Q: What is the target, and what are the starting sequences?

A: The target is immunity protein 50 of a polymorphic toxin system from Saccharothrix saharensis.

Target: MTVLADFEVIVKGFVDIGDGAHEFSVDFDTSGVYSGKPAVIALRVRGLTALSEYDPEILINDQYIGRITATHWSDPKLQAEAANHWYSQHTAFAGHLLNNGKNTFRVRALKLKDPKPGNEYDNFAISSVVCFYHQEK

Starting nanobody: QVKLEESGGGLVQAGRSLRLSCAASEHLDDFSYVGWFRQAPGKERESVAVIFISADVLSYADSVKGRFTISRDNAKKTLYLQMNSLKPEDTAVYYCAAKKYGFSGPVSWGQGTQVTVSS

Structure prediction before any mutation:
């Protein structure tokens, strides 16, 4: 049995998430999935400013795999400044969560503790979402 | 300030179709996303179908996949929602919304149009 690496580009452009559209989902296909090794979601993120307890959730096929995180600072001014930069992130997950065929990638923002109109969710963007996985031959 | 005006709502029998329209005051390609949202009585507003412009992705709520289709006519600055195979649980006020690029840009909302699906 030969195990190879492959990848699928899930999102090429930018996706704004937060107030209004606080959840994003999109389907992507994988084939020949070798479930014996981890898979990885890689993405870029910008704009997260809330406390880490509000970091958005990442799901594959309705299974939670982790959070979208940014560098968090105790000083809100430094946190706001850091949020103006794009950060790359990788989230590894169990390869058996991938289907042979259709999968769903989902990001869910969390509602802030004291939500107000126009400030119900932390507002952020993601881009360059890629799933790396192993294939068997 | 972006102006959005919905139309096409009404009372419809289950299994039938409706098409909602949303006229925008600006070109739709100038937004980060444009989409349809709904709020049923006693429930929070939820996404129904959204076009993420830069990503060129159509994102649908699971409950409407295969039945609803979002589309746009950029020349007319109009967003559409084709709703087929309507169910009583689709009863809600439907809102058109648009967001400009940028984290601090507000979401602009239409006034809403009522859709009522009778069994």
């Amino acid at each position: 049995m030969t195990v190879l690496a492959d990848f699928e580009v899930i999102v090429k452009g930018f996706v704004d998430i937060g107030d209004g559209a606080h959840e994003f989902s999109v389907d992507f296909d994988t084939s020949g999935v070798y479930s014996g090794k981890p898979a990885v979601i890689a993405l870029r993120v910008r704009g997260l400013t809330a406390l880490s307890e509000y970091d958005p959730e990442i799901l594959i096929n309705d299974q939670y795999i982790g959070r979208i995180t940014a560098t968090h600072w105790s000083d809100p001014k430094l946190q706001a400044e850091a949020a103006n930069h794009w950060y790359s992130q990788h989230t590894a997950f169990a390869g058996h969560l991938l289907n042979n065929g259709k999968n769903t990638f989902r990001v869910r923002a969390l509602k802030l503790k004291d939500p107000k109109p126009g400030n119900e969710y932390d507002n952020f963007a993601i881009s360059s979402v890629v799933c790396f996985y192993h294939q068997e031959k | 300030q972006v102006k959005l005006e919905e139309s096409g709502g009404g009372l419809v029998q289950a299994g039938r179709s409706l098409r909602l329209s949303c006229a925008a005051s600006e070109h739709l390609d100038d937004f980060s996303y444009v989409g349809w949202f709904r709020q049923a009585p006693g429930k929070e507003r939820e996404s129904v179908a959204v076009i993420f412009i830069s990503a060129d992705v159509l994102s649908y709520a699971d409950s409407v996949k295969g039945r609803f289709t979002i589309s746009r006519d950029n020349a007319k600055k109009t967003l559409y929602l084709q709703m087929n195979s309507l169910k009583p649980e689709d009863t809600a006020v439907y809102y058109c919304a648009a967001k400009k690029y940028g984290f601090s840009g507000p979401v602009s909302w239409g006034q809403g149009t009522q859709v009522t699906v009778s069994s």

All structures and binding effects here are predicted by computation, not measured.

Q: With sequential numbering along each chain, binder Phe52 in CDR2 packs against target Val15 and Phe24, and binder Ser59 hydrogen-bonds to the backbone of target Ser25. What do F52R and S59L do?

A: Predicted affinity is far lower, and no reliable pose emerges. Arginine may suit that hydrophobic patch poorly, and leucine has no hydroxyl to offer.

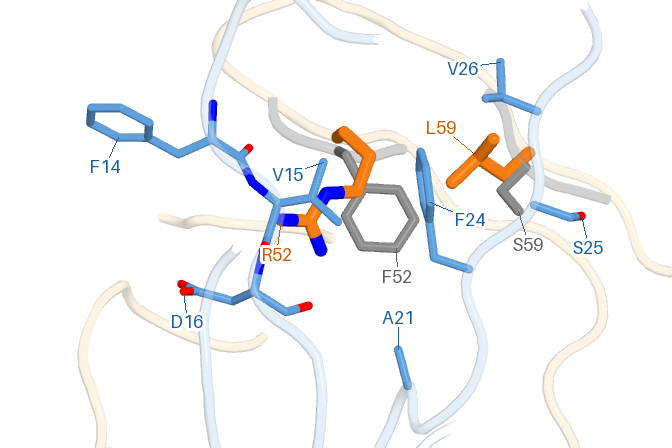
F52R and S59L overlaid on the parent's pose near Val15, Phe24 and Ser25, with old side chains gray, new ones orange and target residues blue. These views use one predicted model apiece and draw its polar contacts as dashes; the text follows the consensus of the predictions, so the two can differ.

Q: Binder Tyr33 in CDR1 rests on target Ala21 and hydrogen-bonds to the backbone there and at Asp19. What about Y33L with F52Y and S59N?

A: Computed binding is about unchanged. Leu33 loses those bonds, while Tyr52 keeps its packing and bonds to the backbone of target Glu23, and Asn59 still bonds to target Ser25. Gains may offset losses.

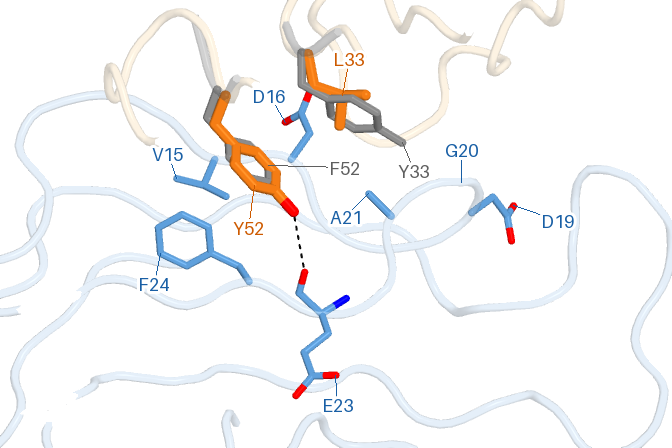
F52Y and Y33L near target Val15, Ala21, Glu23 and Phe24.

Q: Binder Ser54 touches target Phe14 and bonds to its backbone. How do Y33D, S54A and S59E fare?

A: The calculation strongly disfavors them and gives no dependable pose. Three hydrogen-bonding side chains are replaced, and the new acids may be repelled by target Asp16, Asp19 and Asp27.

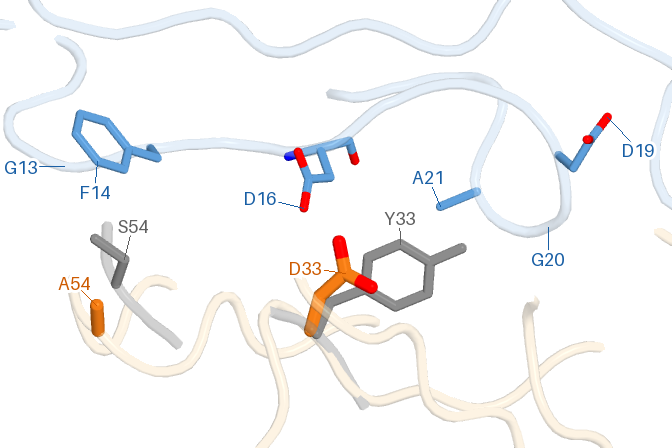
S54A and Y33D overlaid on the parent's pose near target Phe14, Asp16 and Asp19.

Q: Binder Val57 lies against target Phe24 and Val26, and Phe103 in CDR3 against target Arg46, Gly47 and Phe124. What follows from V57L and F103Y?

A: The predicted effect is neutral. Leu57 also reaches target Val11, and Tyr103 adds contacts with target Ala83, Asn84 and Asn123, so extra contacts need not help.

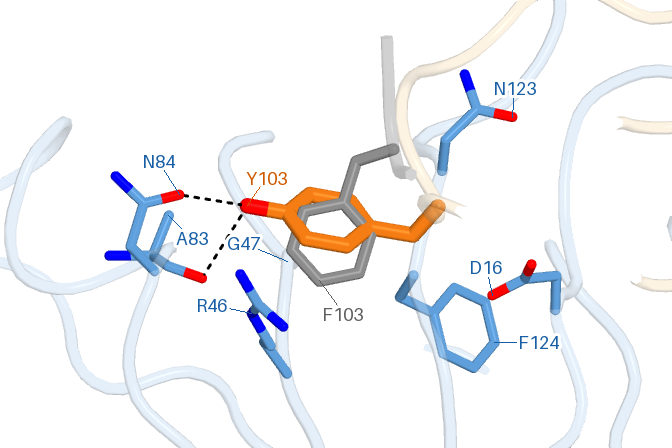
F103Y near target Arg46, Ala83, Asn84 and Phe124.

Q: Binder Val107 touches target Gly20. What if V107R joins V57W and S59Y, beside target Phe24 and Ser25?

A: This design is predicted to bind much worse, with an uncertain pose. Three larger side chains may crowd the interface.

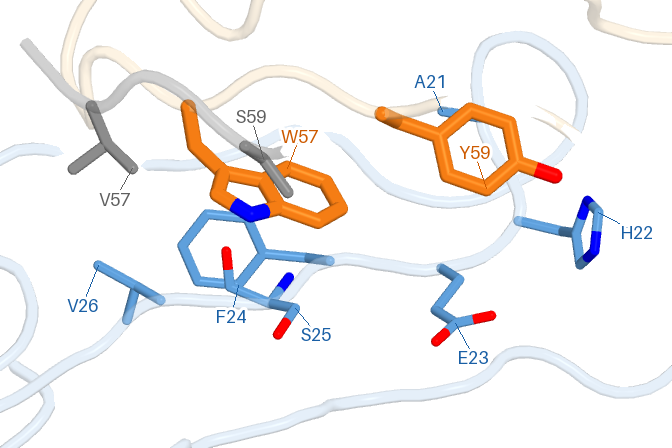
V57W and S59Y near target Phe24, Ser25 and Val26.

Q: And Y33M with F52Y, at the residues facing target Ala21 and Val15?

A: Computed binding goes down sharply. Tyr52 keeps its packing, but Met33 only grazes target Ala21. The lost backbone bonds may matter, though Leu33 lost them too in a design that held level.

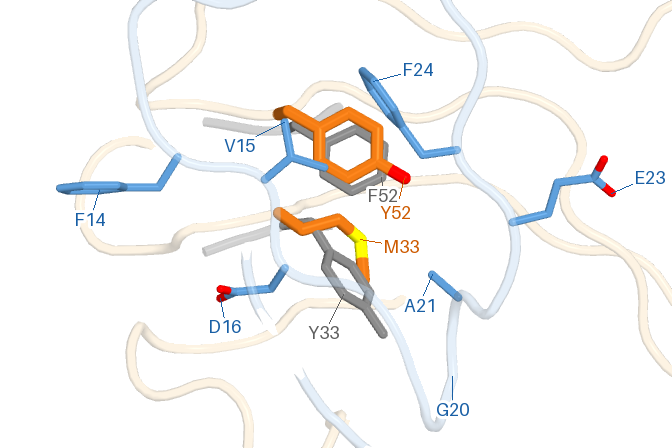
F52Y and Y33M near target Val15, Ala21 and Phe24.

Q: What about Y33N and V107F, both facing the target loop from Asp19 to Ala21?

A: The predicted effect is strongly negative, and the binder finds no convincing placement. Asparagine may be too short to replace tyrosine, or phenylalanine too bulky beside target Gly20.

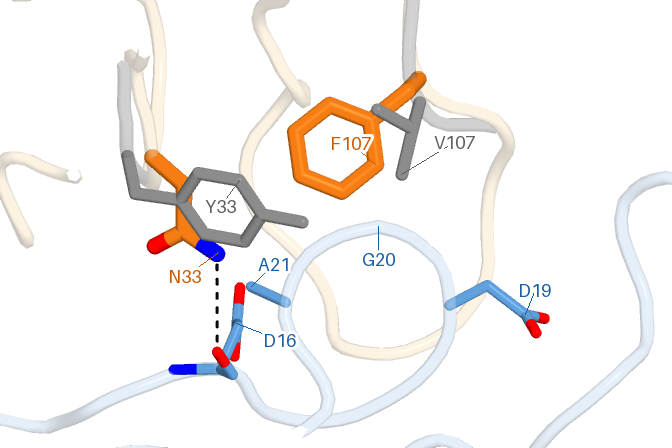
Y33N and V107F near target Asp19, Gly20 and Ala21.

Q: How does Y33W do with F103V, replacing the rings against target Ala21 and Phe124?

A: Predicted affinity stays about level. Trp33 covers target Gly20 and Ala21, perhaps making up for the lost bonds. Val103 leaves target Arg46 but touches Gly47, Asn123 and Phe124.

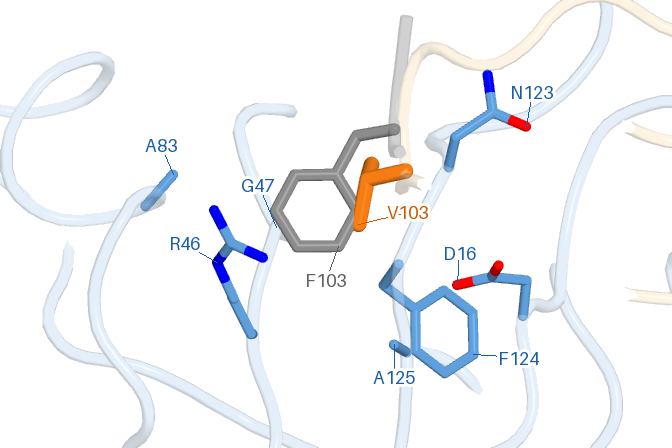
F103V near target Gly47, Asn123 and Phe124.

Q: What does F52Y do alone, against target Val15 and Phe24?

A: It is favored by the calculation, and this design becomes the parent sequence. The ring keeps both partners, binder Ser59 now touches target Phe24, and binder Tyr60 makes a backbone hydrogen bond with target Ser25. CDR2 may sit more snugly. In hindsight, Y33M probably caused the drop when paired with this edit.

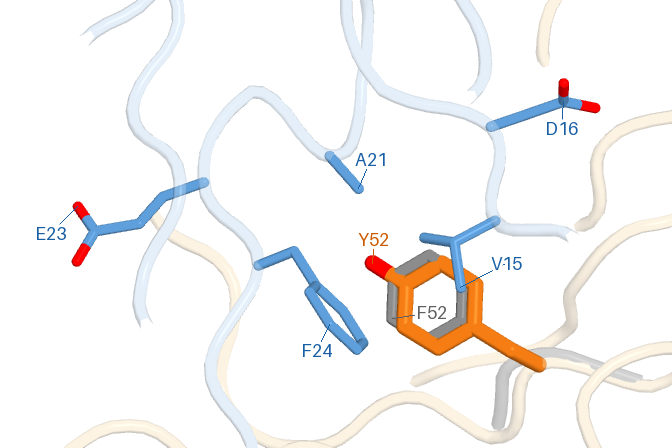
F52Y near target Val15 and Phe24.

Q: Binder Leu58 brushes target Ser25 and Val26. What happens with L58V, plus Y52T and F103Y at the rings against target Phe24 and Phe124?

A: Predicted affinity falls a long way. The pose changes: Thr52 meets target Asp16, Val58 has no stable contact, and Tyr103 moves to target Thr49 and Ala50. Losing the ring at 52 may unseat the binder.

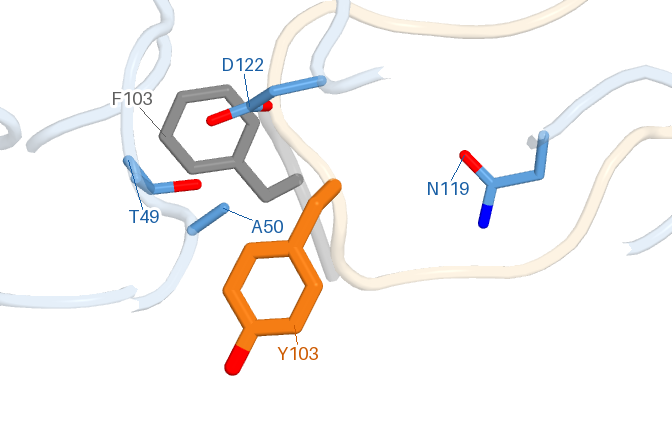
F103Y near target Thr49, Ala50, Asn119 and Asp122, with the parent overlaid on the new pose.

Q: Binder Ser54 meets target Phe14, Val57 meets target Phe24 and Val26, and Ser104 has no lasting partner. What about S54D, V57I and S104R?

A: Computed binding goes up, and all three enter the parent sequence. Asp54 keeps the backbone bond, Ile57 adds target Val11, and Arg104 skims target Gly47, Thr49 and Ala83. Fuller hydrophobic packing may help, but Leu57 also reached Val11 without a gain, so credit cannot be assigned.

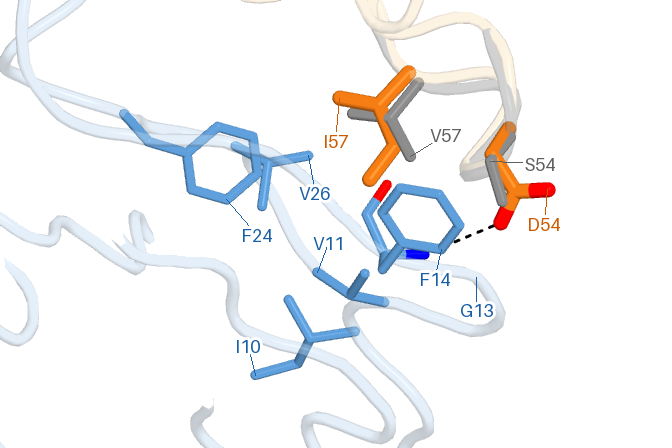
V57I and S54D near target Val11, Phe14, Phe24 and Val26.

Q: What about D54Y and F103Y, at the contacts with target Phe14 and Phe124?

A: The calculation shows no real preference. Tyr54 still touches target Phe14 but loses the backbone bond, while position 103 gains bonds to target Asp16 and Arg46. These may cancel.

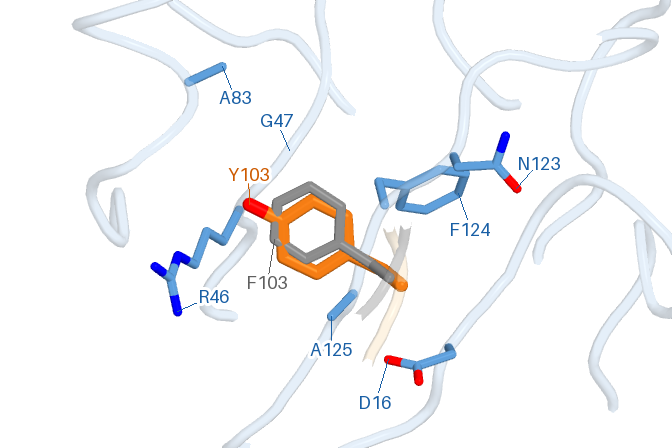
F103Y near target Asp16, Arg46 and Phe124.

Q: Binder Tyr101 leans on target Phe14, and Tyr33 still bonds to the loop at target Asp19. How do Y33K and Y101W fare?

A: They are heavily disfavored by the calculation. Trp101 stays on target Phe14, and Lys33 bonds to the backbone of target Asp16 and Asp19, while binder Phe103 loses target Phe124. A flexible lysine may be a poor substitute for a ring.

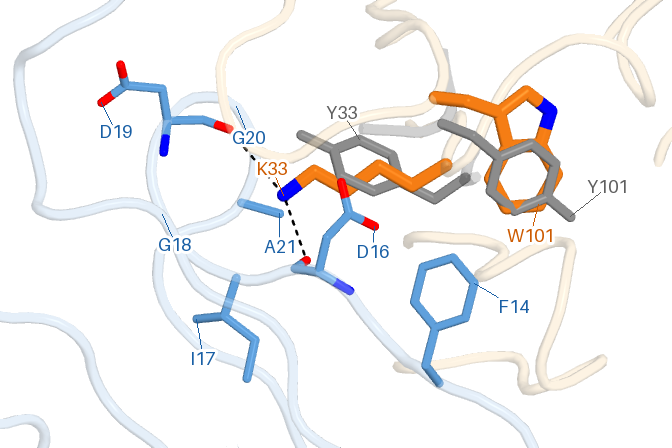
Y33K and Y101W near target Phe14, Asp16 and Asp19.

Q: What does Y52Q do to the contact with target Val15 and Phe24?

A: Predicted affinity is much lower. Gln52 touches both and even bonds to the backbone of target Asp16. As the only edit, it suggests that this patch needs an aromatic face more than another hydrogen bond.

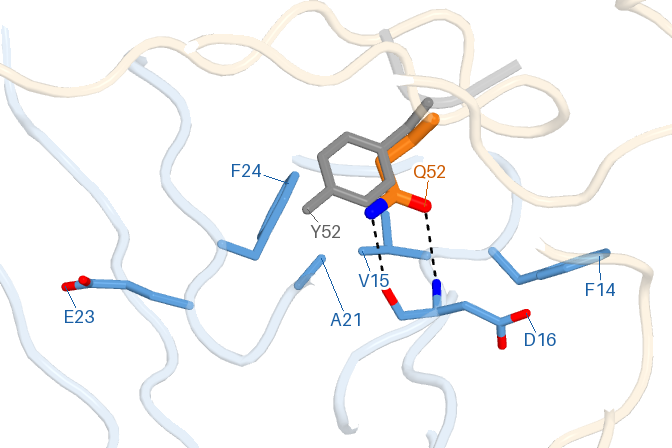
Y52Q near target Val15, Asp16 and Phe24.

Q: Binder Phe31 has no steady partner, while Phe103 touches target Arg46, Gly47, Asn123 and Phe124. What comes of F31N and F103V?

A: The predicted effect is positive, and both join the parent sequence. Asn31 stays free, and Val103 keeps only target Asn123 and Phe124. Binder Lys99 gains a salt bridge to target Asp16, and binder Ser59 regains target Phe24. The loops may settle better, though neither edit is isolated.

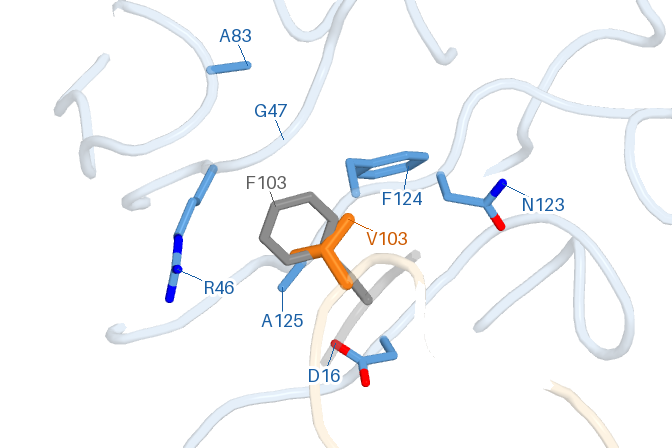
F103V near target Asn123 and Phe124.

Q: What if K99E replaces that partner of target Asp16, alongside Y33N and D54S, facing target Ala21 and Phe14?

A: Computed binding drops steeply. Ser54 keeps its contacts, but Asn33 loses the backbone bonds, and Glu99 puts a negative charge beside target Asp16. Both changes plausibly hurt.

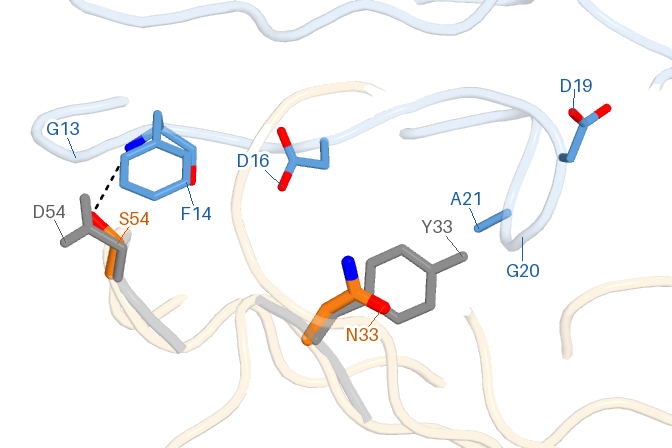
D54S and Y33N near target Phe14, Asp16 and Ala21.

Q: Binder Ser32 also bonds to target Asp16, and Ile57 spans target Val11, Phe24 and Val26. What about S32G, I57V and K99Q?

A: The design is predicted to bind far worse. Target Asp16 loses its hydrogen bond and salt bridge, and Val57 retains only target Phe24. Either loss could contribute.

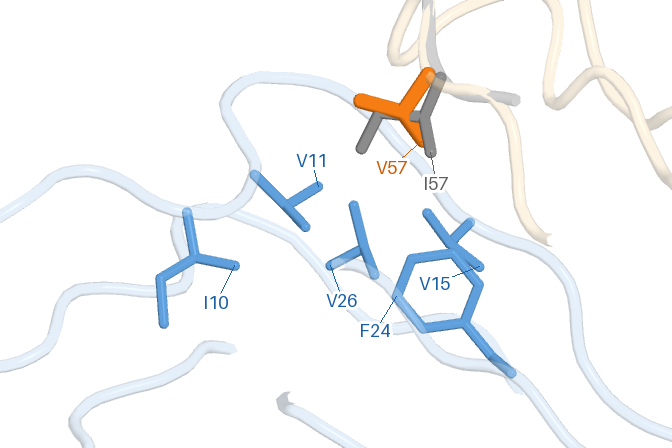
I57V near target Val11, Phe24 and Val26.

Q: And Y52I with K99R, at the residues meeting target Phe24 and Asp16?

A: The predicted effect is large and negative, with no trustworthy pose. Arginine preserves the charge, so the missing ring is the likelier cause, though arginine's bulk could matter.

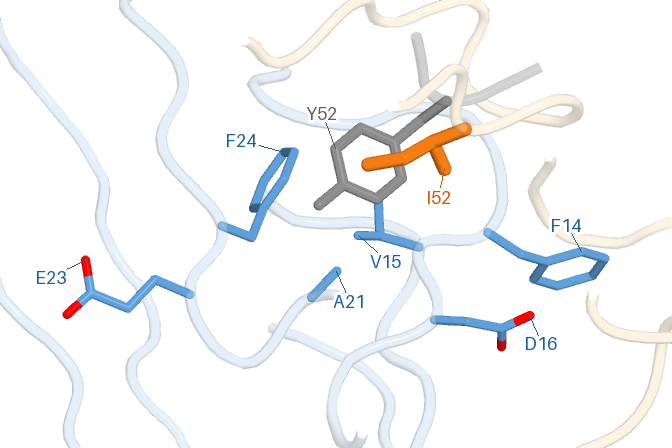
Y52I near target Val15 and Phe24.

Q: Which design is best overall?

A: The parent sequence carrying F31N, F52Y, S54D, V57I, F103V and S104R. It is predicted to bind far better than the start, with a confidently modelled interface.

Its sequence is: QVKLEESGGGLVQAGRSLRLSCAASEHLDDNSYVGWFRQAPGKERESVAVIYIDADILSYADSVKGRFTISRDNAKKTLYLQMNSLKPEDTAVYYCAAKKYGVRGPVSWGQGTQVTVSS

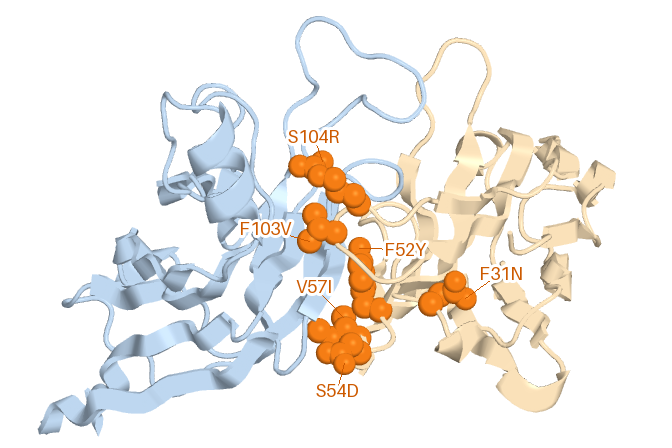
The final complex, with the target pale blue, the binder pale orange and changed side chains as orange spheres.

Q: What does this target want from a binder?

A: The predictions favor an aromatic residue at binder position 52, preferably tyrosine, against target Val15 and Phe24, with a medium-sized hydrophobic residue such as Ile57 covering target Val11, Phe24 and Val26. They favor Tyr33 against the target's Asp19 to Ala21 loop, small polar residues at 54 and 59 bonding to the backbone of target Phe14 and Ser25, and Ser32 and Lys99 pairing with target Asp16. Position 103 appears tolerant, and valine suffices. Binder framework residues Glu44, Asp62 and Lys65 keep salt bridges to target Lys111, Arg106 and Asp27.

The clearest thing to avoid is losing the ring at 52. On the evidence of combined edits, the predictions also discourage most non-aromatic residues at 33, losing the positive charge at 99, and added bulk at 57, 59 and 107 together.